The target was a carrier domain-containing protein from a Myxococcales bacterium, possibly one domain of a larger chain. Its site spanned helices and loops, mixing hydrophobic side chains with several acidic ones.

Target sequence: MNELDKVALEALAARVAREPSALVPEQRLEEDLRLGSKGLFLLALEVGDALGRVMTFDALATIRTVGDFMALVRSAPTDDEAFQGEPVPSLVPSFVAASSG

Starting nanobody (VHH): QVQLVESGGGSVQAGGSLRLSCAASGKTFSIKAMGWFRQAPGKEREGVAALWTPLDVTYYADSVKGRFTVSLDNAKNTVYLQMNSLKPEDTALYYCAANLSPGAISRRAELFDYWGQGTQVTVSA

In silico complex, binder last:
């Protein structure tokens, strides 16, 4: 199991009070593991921060199972990849950056 | 396209309170997150609080937990930051920021698309 999978699976397991080894791809996040929309959002935020990867609300809304979550994490772009099409200046205006440089 | 206008900054003595407002206009239905960031002179911009609107989930930096509260008035498309028990260390230029669809799930400033001009908060000892 690679480091990405380990981080994601351990975080999920902790949030649903299970051992990582007890989670299988077919388990449904809400129906089987009682992980609702807010819990799933917080999990995605935690895992994204830990891995430096960017998941989105729209993508998160499409997943239903443990396997779906793991696939989302694997396919999420890194911070660097996510910034290629959206330059940092999309943060304009920054504090005094326009005036103080 | 979304425009953000902050207001409510000012000067206050330590222990005091201020309420910041951030009014959003334009394609506001696309907003997935609104956040507050601050920058003191000579320091990096830091996240203060955020609200992810579809699920009404909030986040606070450790330095402001229990003192600051973020809230949303959907009818006015306005997010508020209630700042209580203010300290001199809270002195900064405060920015409102927004993230639109598809809605990056992040607390990092680089992933927010739209920014206000900032409102100054000054806390005297």
């Amino acid at each position: 199991m690679n480091e990405l999978d380990k981080v994601a699976l351990e975080a999920l397991a902790a949030r649903v009070a299970r051992e990582p080894s007890a989670l299988v791809p077919e388990q449904r996040l809400e129906e089987d593991l009682r992980l609702g929309s807010k819990g799933l959002f917080l999990l995605a935020l935690e895992v994204g921060d830990a891995l430096g990867r960017v998941m989105t609300f729209d993508a998160l809304a499409t997943i239903r199972t443990v396997g779906d979550f793991m696939a989302l994490v694997r396919s999420a772009p890194t911070d660097d990849e996510a910034f290629q099409g959206e330059p940092v200046p999309s943060l304009v205006p920054s504090f005094v950056a326009a005036s103080s440089g | 396209q979304v425009q953000l206008v902050e207001s409510g900054g000012g000067s206050v003595q330590a222990g005091g309170s201020l309420r910041l407002s951030c009014a959003a206009s334009g394609k506001t239905f696309s907003i997935k997150a609104m956040g507050w960031f601050r920058q003191a002179p000579g320091k990096e911009r830091e996240g203060v609080a955020a609200l992810w609107t579809p699920l009404d989930v909030t986040y606070y930096a450790d330095s402001v937990k229990g003192r600051f509260t973020v809230s949303l008035d959907n009818a006015k498309n306005t997010v508020y930051l209630q700042m209580n028990s203010l300290k001199p260390e809270d002195t900064a230029l405060y920015y409102c920021a927004a993230n639109l669809s598809p809605g990056a799930i992040s607390r990092r400033a680089e992933l927010f698309d739209y920014w206000g001009q900032g409102t100054q908060v000054t806390v005297s000892a």

Numbering runs sequentially along each chain, without an antibody scheme. All structures and effects on binding came from computation rather than experiment. Each mutant was made from and compared with the working design, the best one so far.

The first mutant combined K32F in CDR1 with E110R in CDR3. K32 had grazed target F57 and D58, while E110 rested on target F83 and L91. Predicted binding was improved, and both substitutions were kept. F32 packed against target F57, and R110 formed a salt bridge with target D80 while contacting D79 and F83. Aromatic packing and a better charge match could each have helped, although nanobody P102 lost some contacts.

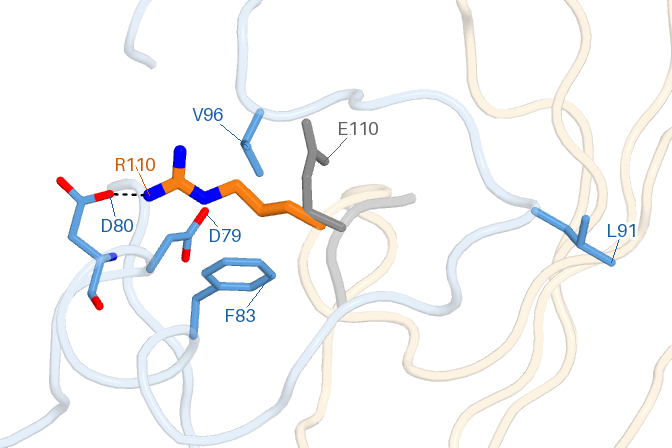
E110R near target D79, D80, F83 and L91, with the old side chain gray, the new one orange and the target blue. Dashes in these pictures mark polar contacts in a single prediction; the text counts only contacts that most of the models share.

Next came P102T and L111G in CDR3. P102 now only brushed target D58, whereas L111 lay against target V54 and F83. The pair was predicted to boost binding and joined the working design. Neither new residue made much contact, but nanobody A104 gained packing against target F83, and R110 hydrogen-bonded to that residue's backbone. Removing the leucine may have let its neighbors settle closer.

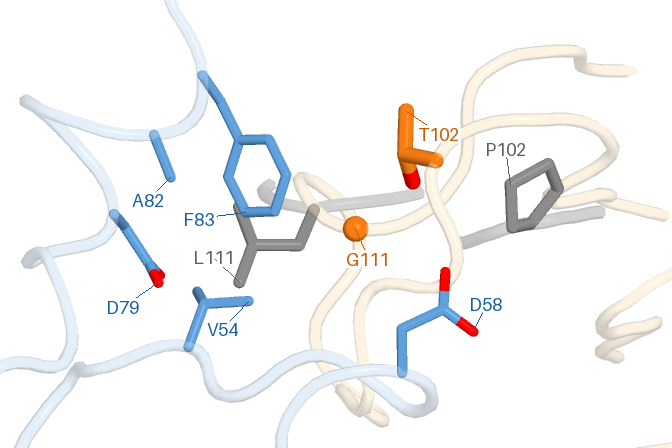
L111G and P102T with target V54, D58, D79 and F83.

R108V and R110E replaced two CDR3 arginines. R108 had formed salt bridges with target D49 and D79 and hydrogen bonds to the backbone of G48 and R53; R110 had paired with target D80. Predicted binding was reduced. The pose shifted, and both replacements simply leaned on target F83. Losing positive charge beside these aspartates was the likely cost.

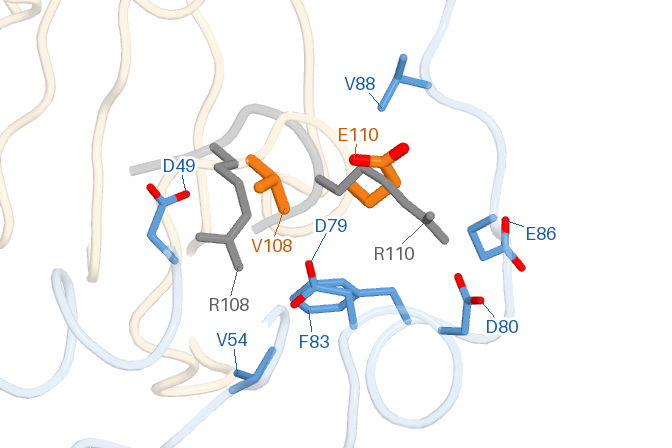
R108V and R110E among target D49, D79, D80 and F83.

Another mutant paired V57Y in CDR2, where valine touched target K38, F41 and L42, with R108K at the arginine bridging target D49 and D79. It was predicted to be strongly deleterious. Y57 kept the valine's partners, but K108 held only target D79. The nanobody shifted, and its G103 lost a backbone hydrogen bond to target F57. Lysine probably could not replace arginine's several hydrogen-bond donors, and tyrosine's bulk may have added strain.

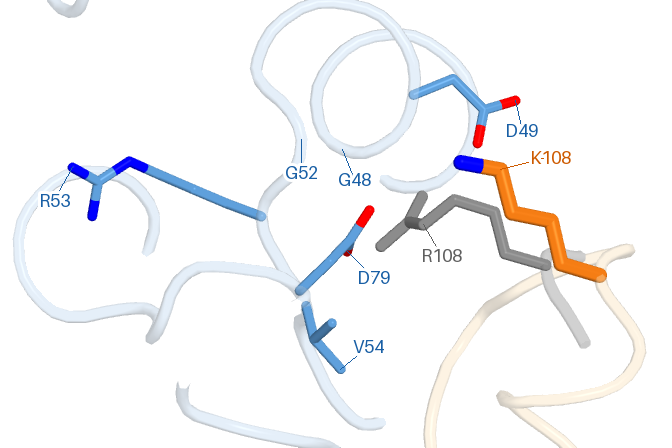
R108K beside target G48, D49, R53 and D79.

P54S and R107F altered a CDR2 proline resting on target F57 and a CDR3 arginine that lay against target L45 and formed a salt bridge with D49. This mutant was predicted to diminish binding. S54 made no lasting contact, F107 only skimmed the arginine's partners, and nanobody L55 lost target S37. Either substitution could have been responsible.

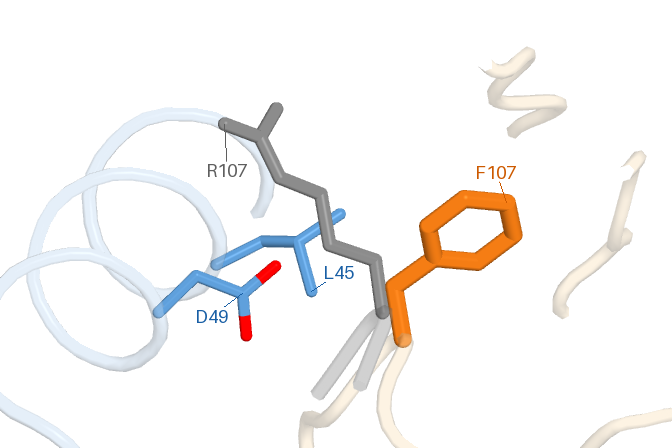
R107F next to target L45 and D49.

G103A was tried with R110L. In CDR3, G103 had bonded to the backbone of target F57, and R110 to target D80 and the backbone of F83. Predicted binding was greatly reduced. A103 preserved its hydrogen bond, whereas L110 offered only packing against target D79 and F83. That pointed to the arginine's lost polar contacts, without isolating them as the cause.

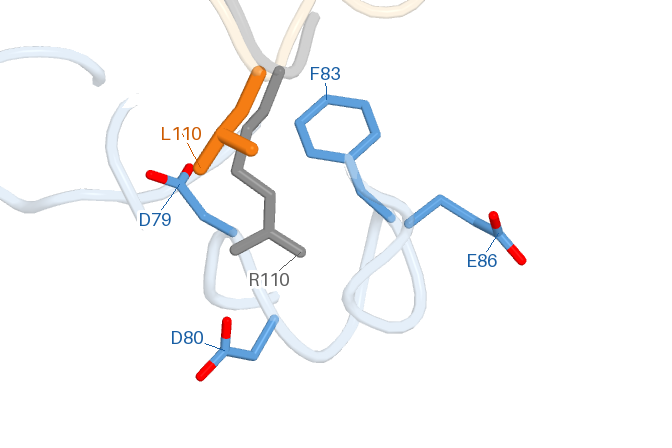
R110L with target D79, D80, F83 and E86.

L55Y and I105H changed two hydrophobic contacts. L55 in CDR2 had touched target S37, K38, F41 and F57, while I105 in CDR3 nestled among target F41, A44, L45, M55, T56, F57 and L60. The pair was predicted to diminish binding sharply. In a shifted pose, both positions lost target F57, and H105 also lost target A44, L45 and L60. A flat, polar histidine probably suited this greasy pocket poorly.

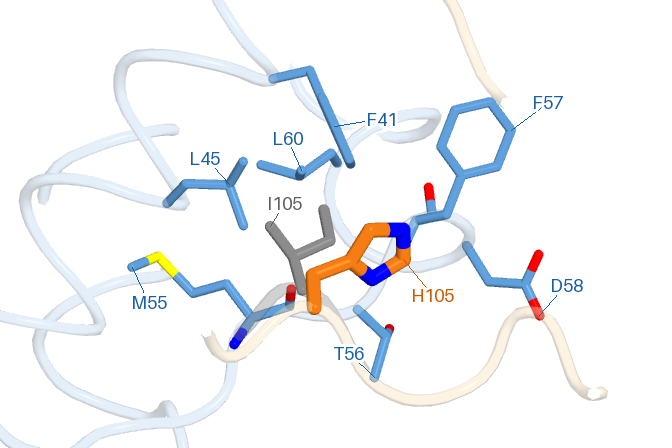
I105H among target F41, L45, M55, F57 and L60.

F32Y added a hydroxyl to the ring touching target F41 and F57, while R108K revisited the arginine between target D49 and D79. The combination was predicted to be deleterious. The pose moved, Y32 barely reached target F57, and K108 again retained only target D79. Charge alone seemed insufficient at position 108, though the hydroxyl may also have hurt.

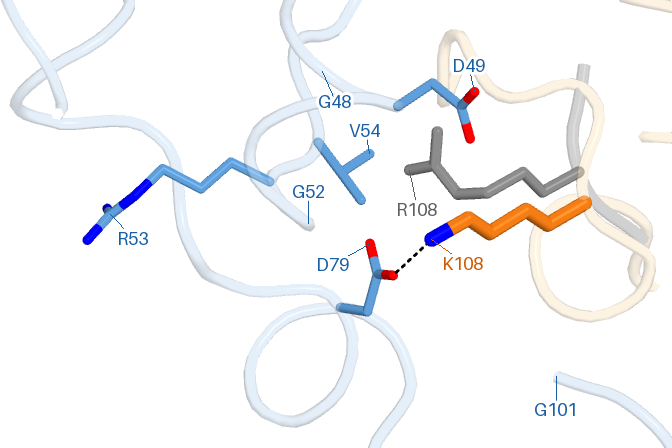
R108K with target G48, D49, G52, R53 and D79.

R107N replaced the arginine lying on target L45 and D49, and G111L restored leucine where glycine had grazed target F83. Predicted binding was markedly reduced. N107 lost the salt bridge. L111 regained target V54 and F83, but nanobody A104's packing and R110's backbone hydrogen bond with F83 disappeared. This reversal supported the idea that bulk at position 111 obstructed its neighbors.

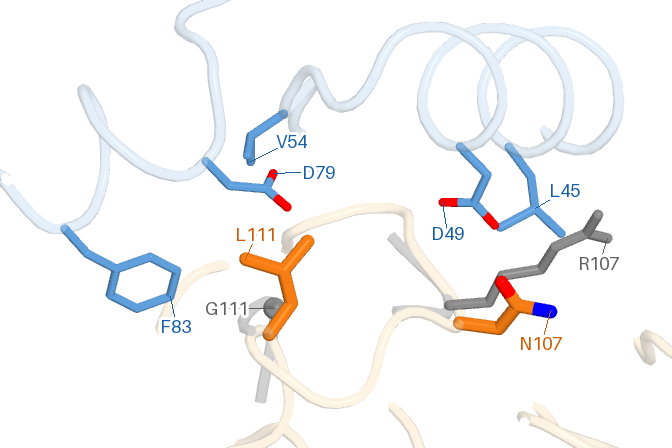
R107N and G111L with target L45, D49, V54 and F83.

I105L and G111F changed the isoleucine in the target's hydrophobic pocket and the glycine near target F83. Together they were predicted to be highly deleterious. L105 kept the backbone bond to target M55 but lost A44 and L45. F111 reached target V54, D79 and F83, yet the pose shifted and nanobody A104 lost its contact. Both altered branching in the pocket and crowding at position 111 were plausible causes.

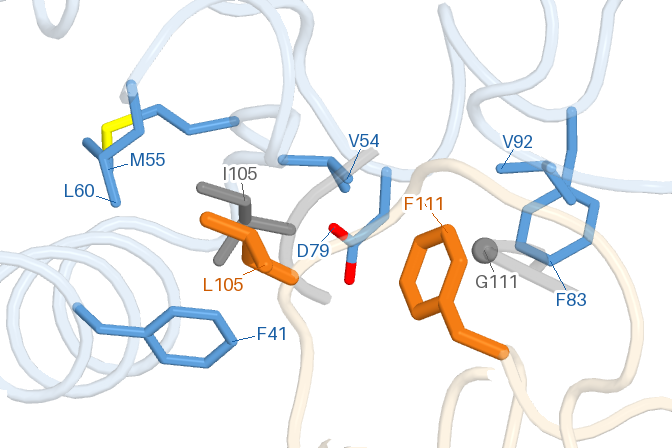
I105L and G111F with target F41, V54, M55, L60 and F83.

L55T and V57D made CDR2 more polar where its leucine and valine had together covered target S37, K38, F41, L42 and F57. Predicted binding was severely reduced. T55 retained only target F57, and D57 only target F41, forming no salt bridge with K38. Nanobody F32 also lost target F41. This surface apparently favored hydrophobic cover.

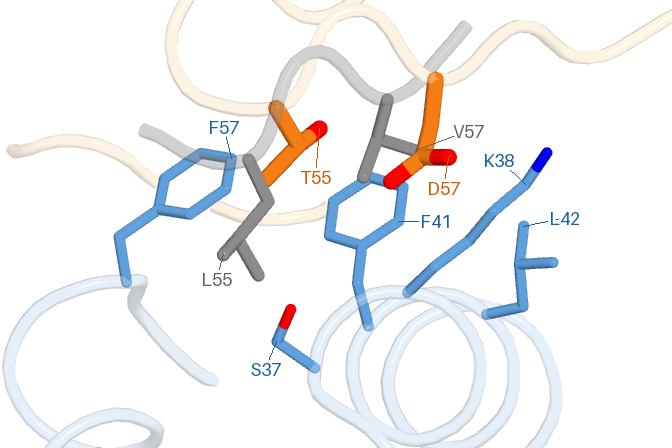
L55T and V57D against target S37, K38, F41, L42 and F57.

P54V and R108H exchanged the proline on target F57 and the arginine linking target G48, D49, R53 and D79. They were predicted to diminish binding. V54 maintained the proline's contact, but H108 merely brushed target D79. Shorter and mostly uncharged, histidine was the likelier source of the loss.

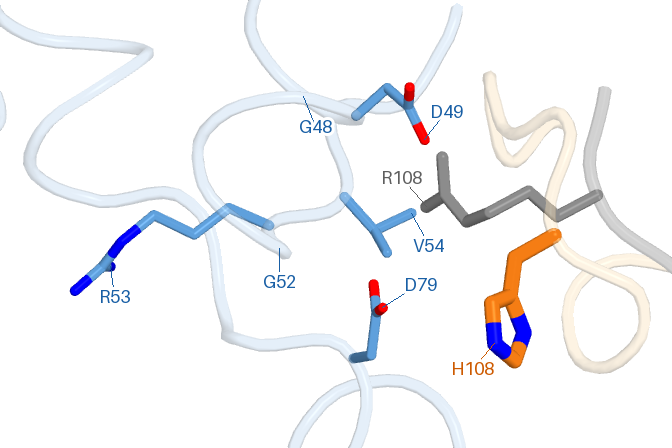
R108H near target G48, D49, R53 and D79.

P54R came with A104V, at nanobody positions touching target F57 and F83, respectively. Predicted binding was reduced. R54 still met target F57, V104 switched to target V54, and nanobody R110 gained contacts with target E86 and V88. The contacts did not clearly explain this outcome.

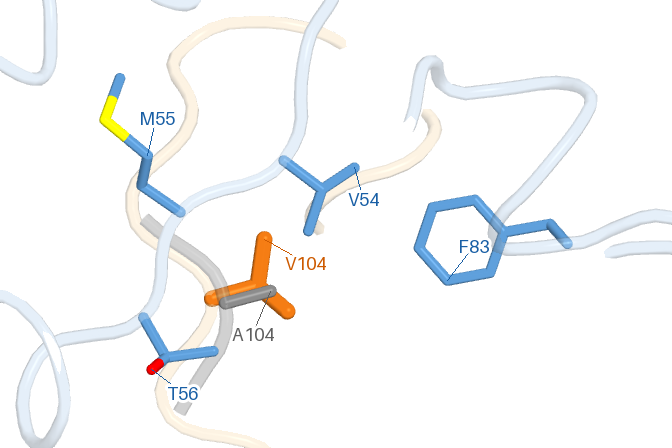
A104V with target V54, M55, T56 and F83.

G103T and R107F replaced the glycine bonded to target F57 and the arginine paired with target D49. This mutant was predicted to be beneficial and became the working design. T103 kept the backbone bond and added packing against target F57. F107 gave up the salt bridge, while nanobody R108 packed more closely against target D49. The added packing may have outweighed that loss. R107 was thus dispensable here, casting more suspicion on P54S in the earlier pairing.

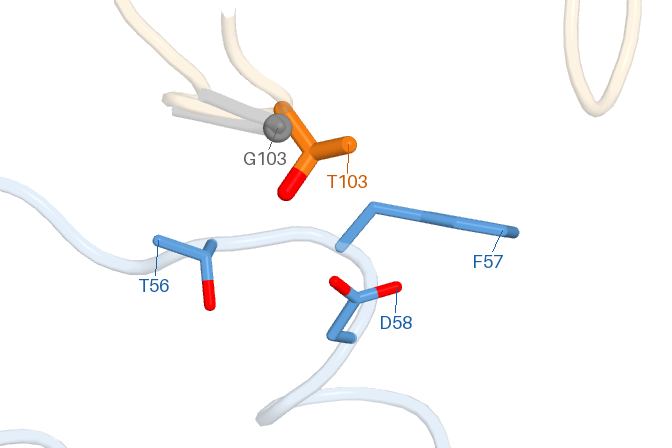
G103T beside target T56, F57 and D58.

F32L and R110L put leucines in place of the ring on target F41 and F57 and the arginine bonded to target D80 and F83. They were predicted to diminish binding greatly. L32 had no stable contact, and L110 touched target D79, F83 and V88 without polar bonds. Hydrophobicity alone seemed to replace neither the ring's reach nor the arginine's charge.

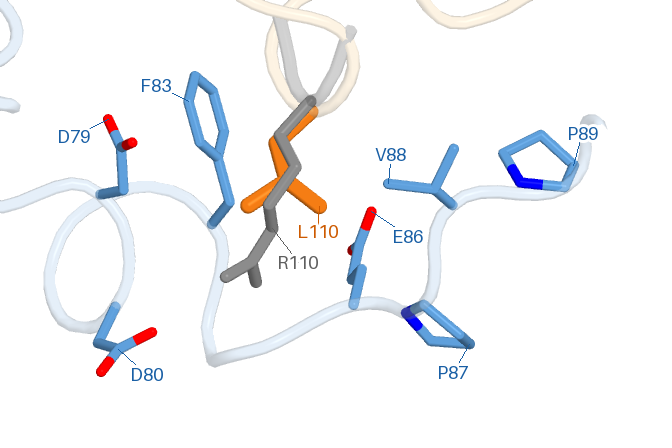
R110L among target D79, D80, F83, P87 and V88.

D56V in CDR2 and F112I in CDR3 changed peripheral residues: D56 had grazed target K38, and F112 had no consistent partner on the target. Predicted binding was strongly reduced. Neither replacement gained contacts, but nanobody F32, A104 and R108 lost packing against target F41, F83 and D49, respectively. Direct contacts offered no explanation, so the original residues may have supported the loops' shapes.

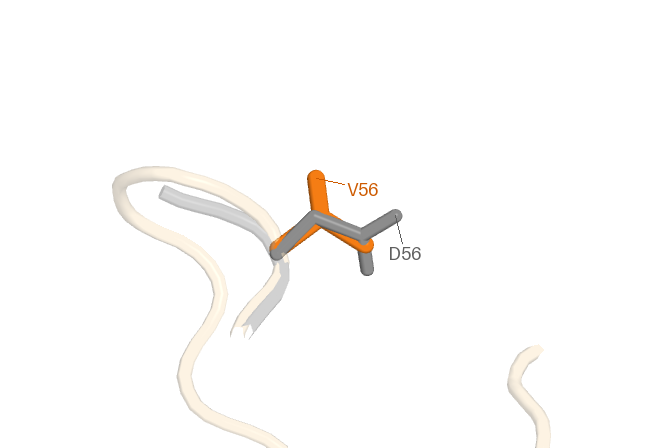
D56V, with no target residue close enough to be drawn.

F107L and R108G altered the phenylalanine skimming target L45 and D49 and the arginine bridging target D49 and D79. The pair was predicted to be deleterious. L107 packed against target L45 and D49, but G108 made no lasting contact, and nanobody R110 lost its hydrogen bond to target F83. The new packing probably could not repay the loss of the arginine's network.

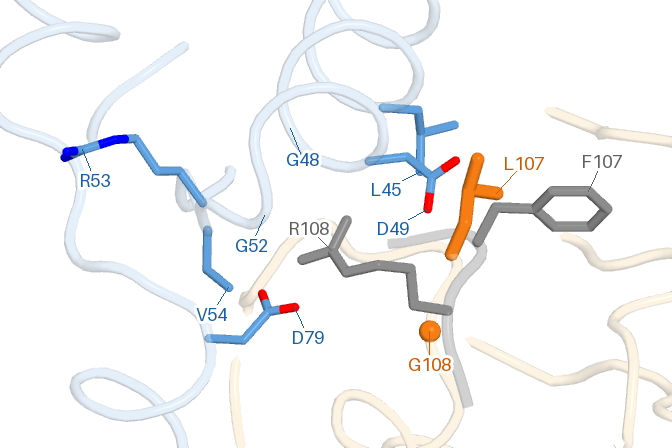
R108G and F107L with target L45, G48, D49, R53 and D79.

The best design overall carried K32F, P102T, G103T, R107F, E110R and L111G. Its predicted binding was greatly improved over the start, and its interface was modelled with confidence.

Final nanobody: QVQLVESGGGSVQAGGSLRLSCAASGKTFSIFAMGWFRQAPGKEREGVAALWTPLDVTYYADSVKGRFTVSLDNAKNTVYLQMNSLKPEDTALYYCAANLSTTAISFRARGFDYWGQGTQVTVSA

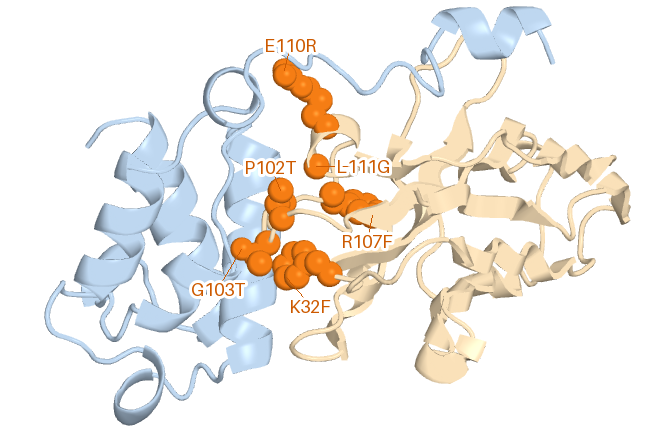
The whole final complex, with the target pale blue, the nanobody pale orange and the side chains that differ from the start as orange spheres.

Because substitutions came in pairs, the preferences of single positions remained inferences. Around target F41 and F57, the predictions favored closely fitted hydrophobic contacts from the nanobody: isoleucine at 105, phenylalanine at 32, and P54, L55 and V57 alongside the unchanged W52. Backbone hydrogen bonds from nanobody positions 103 and 105 held CDR3 against the target, with threonine at 103 adding packing. Toward target D49, D79 and D80, the predictions favored arginines at 108 and 110, each supplying both charge and hydrogen bonds to the target backbone. Small nanobody residues, A104 and G111, suited the area around target F83, while position 107 could do without a charge.

The predictions disfavored replacing either key arginine, even with lysine at 108, and putting polar groups on the hydrophobic patch. They also argued against reshaping I105, adding bulk at 111, or assuming that nanobody residues with little target contact, such as D56 and F112, were free to change.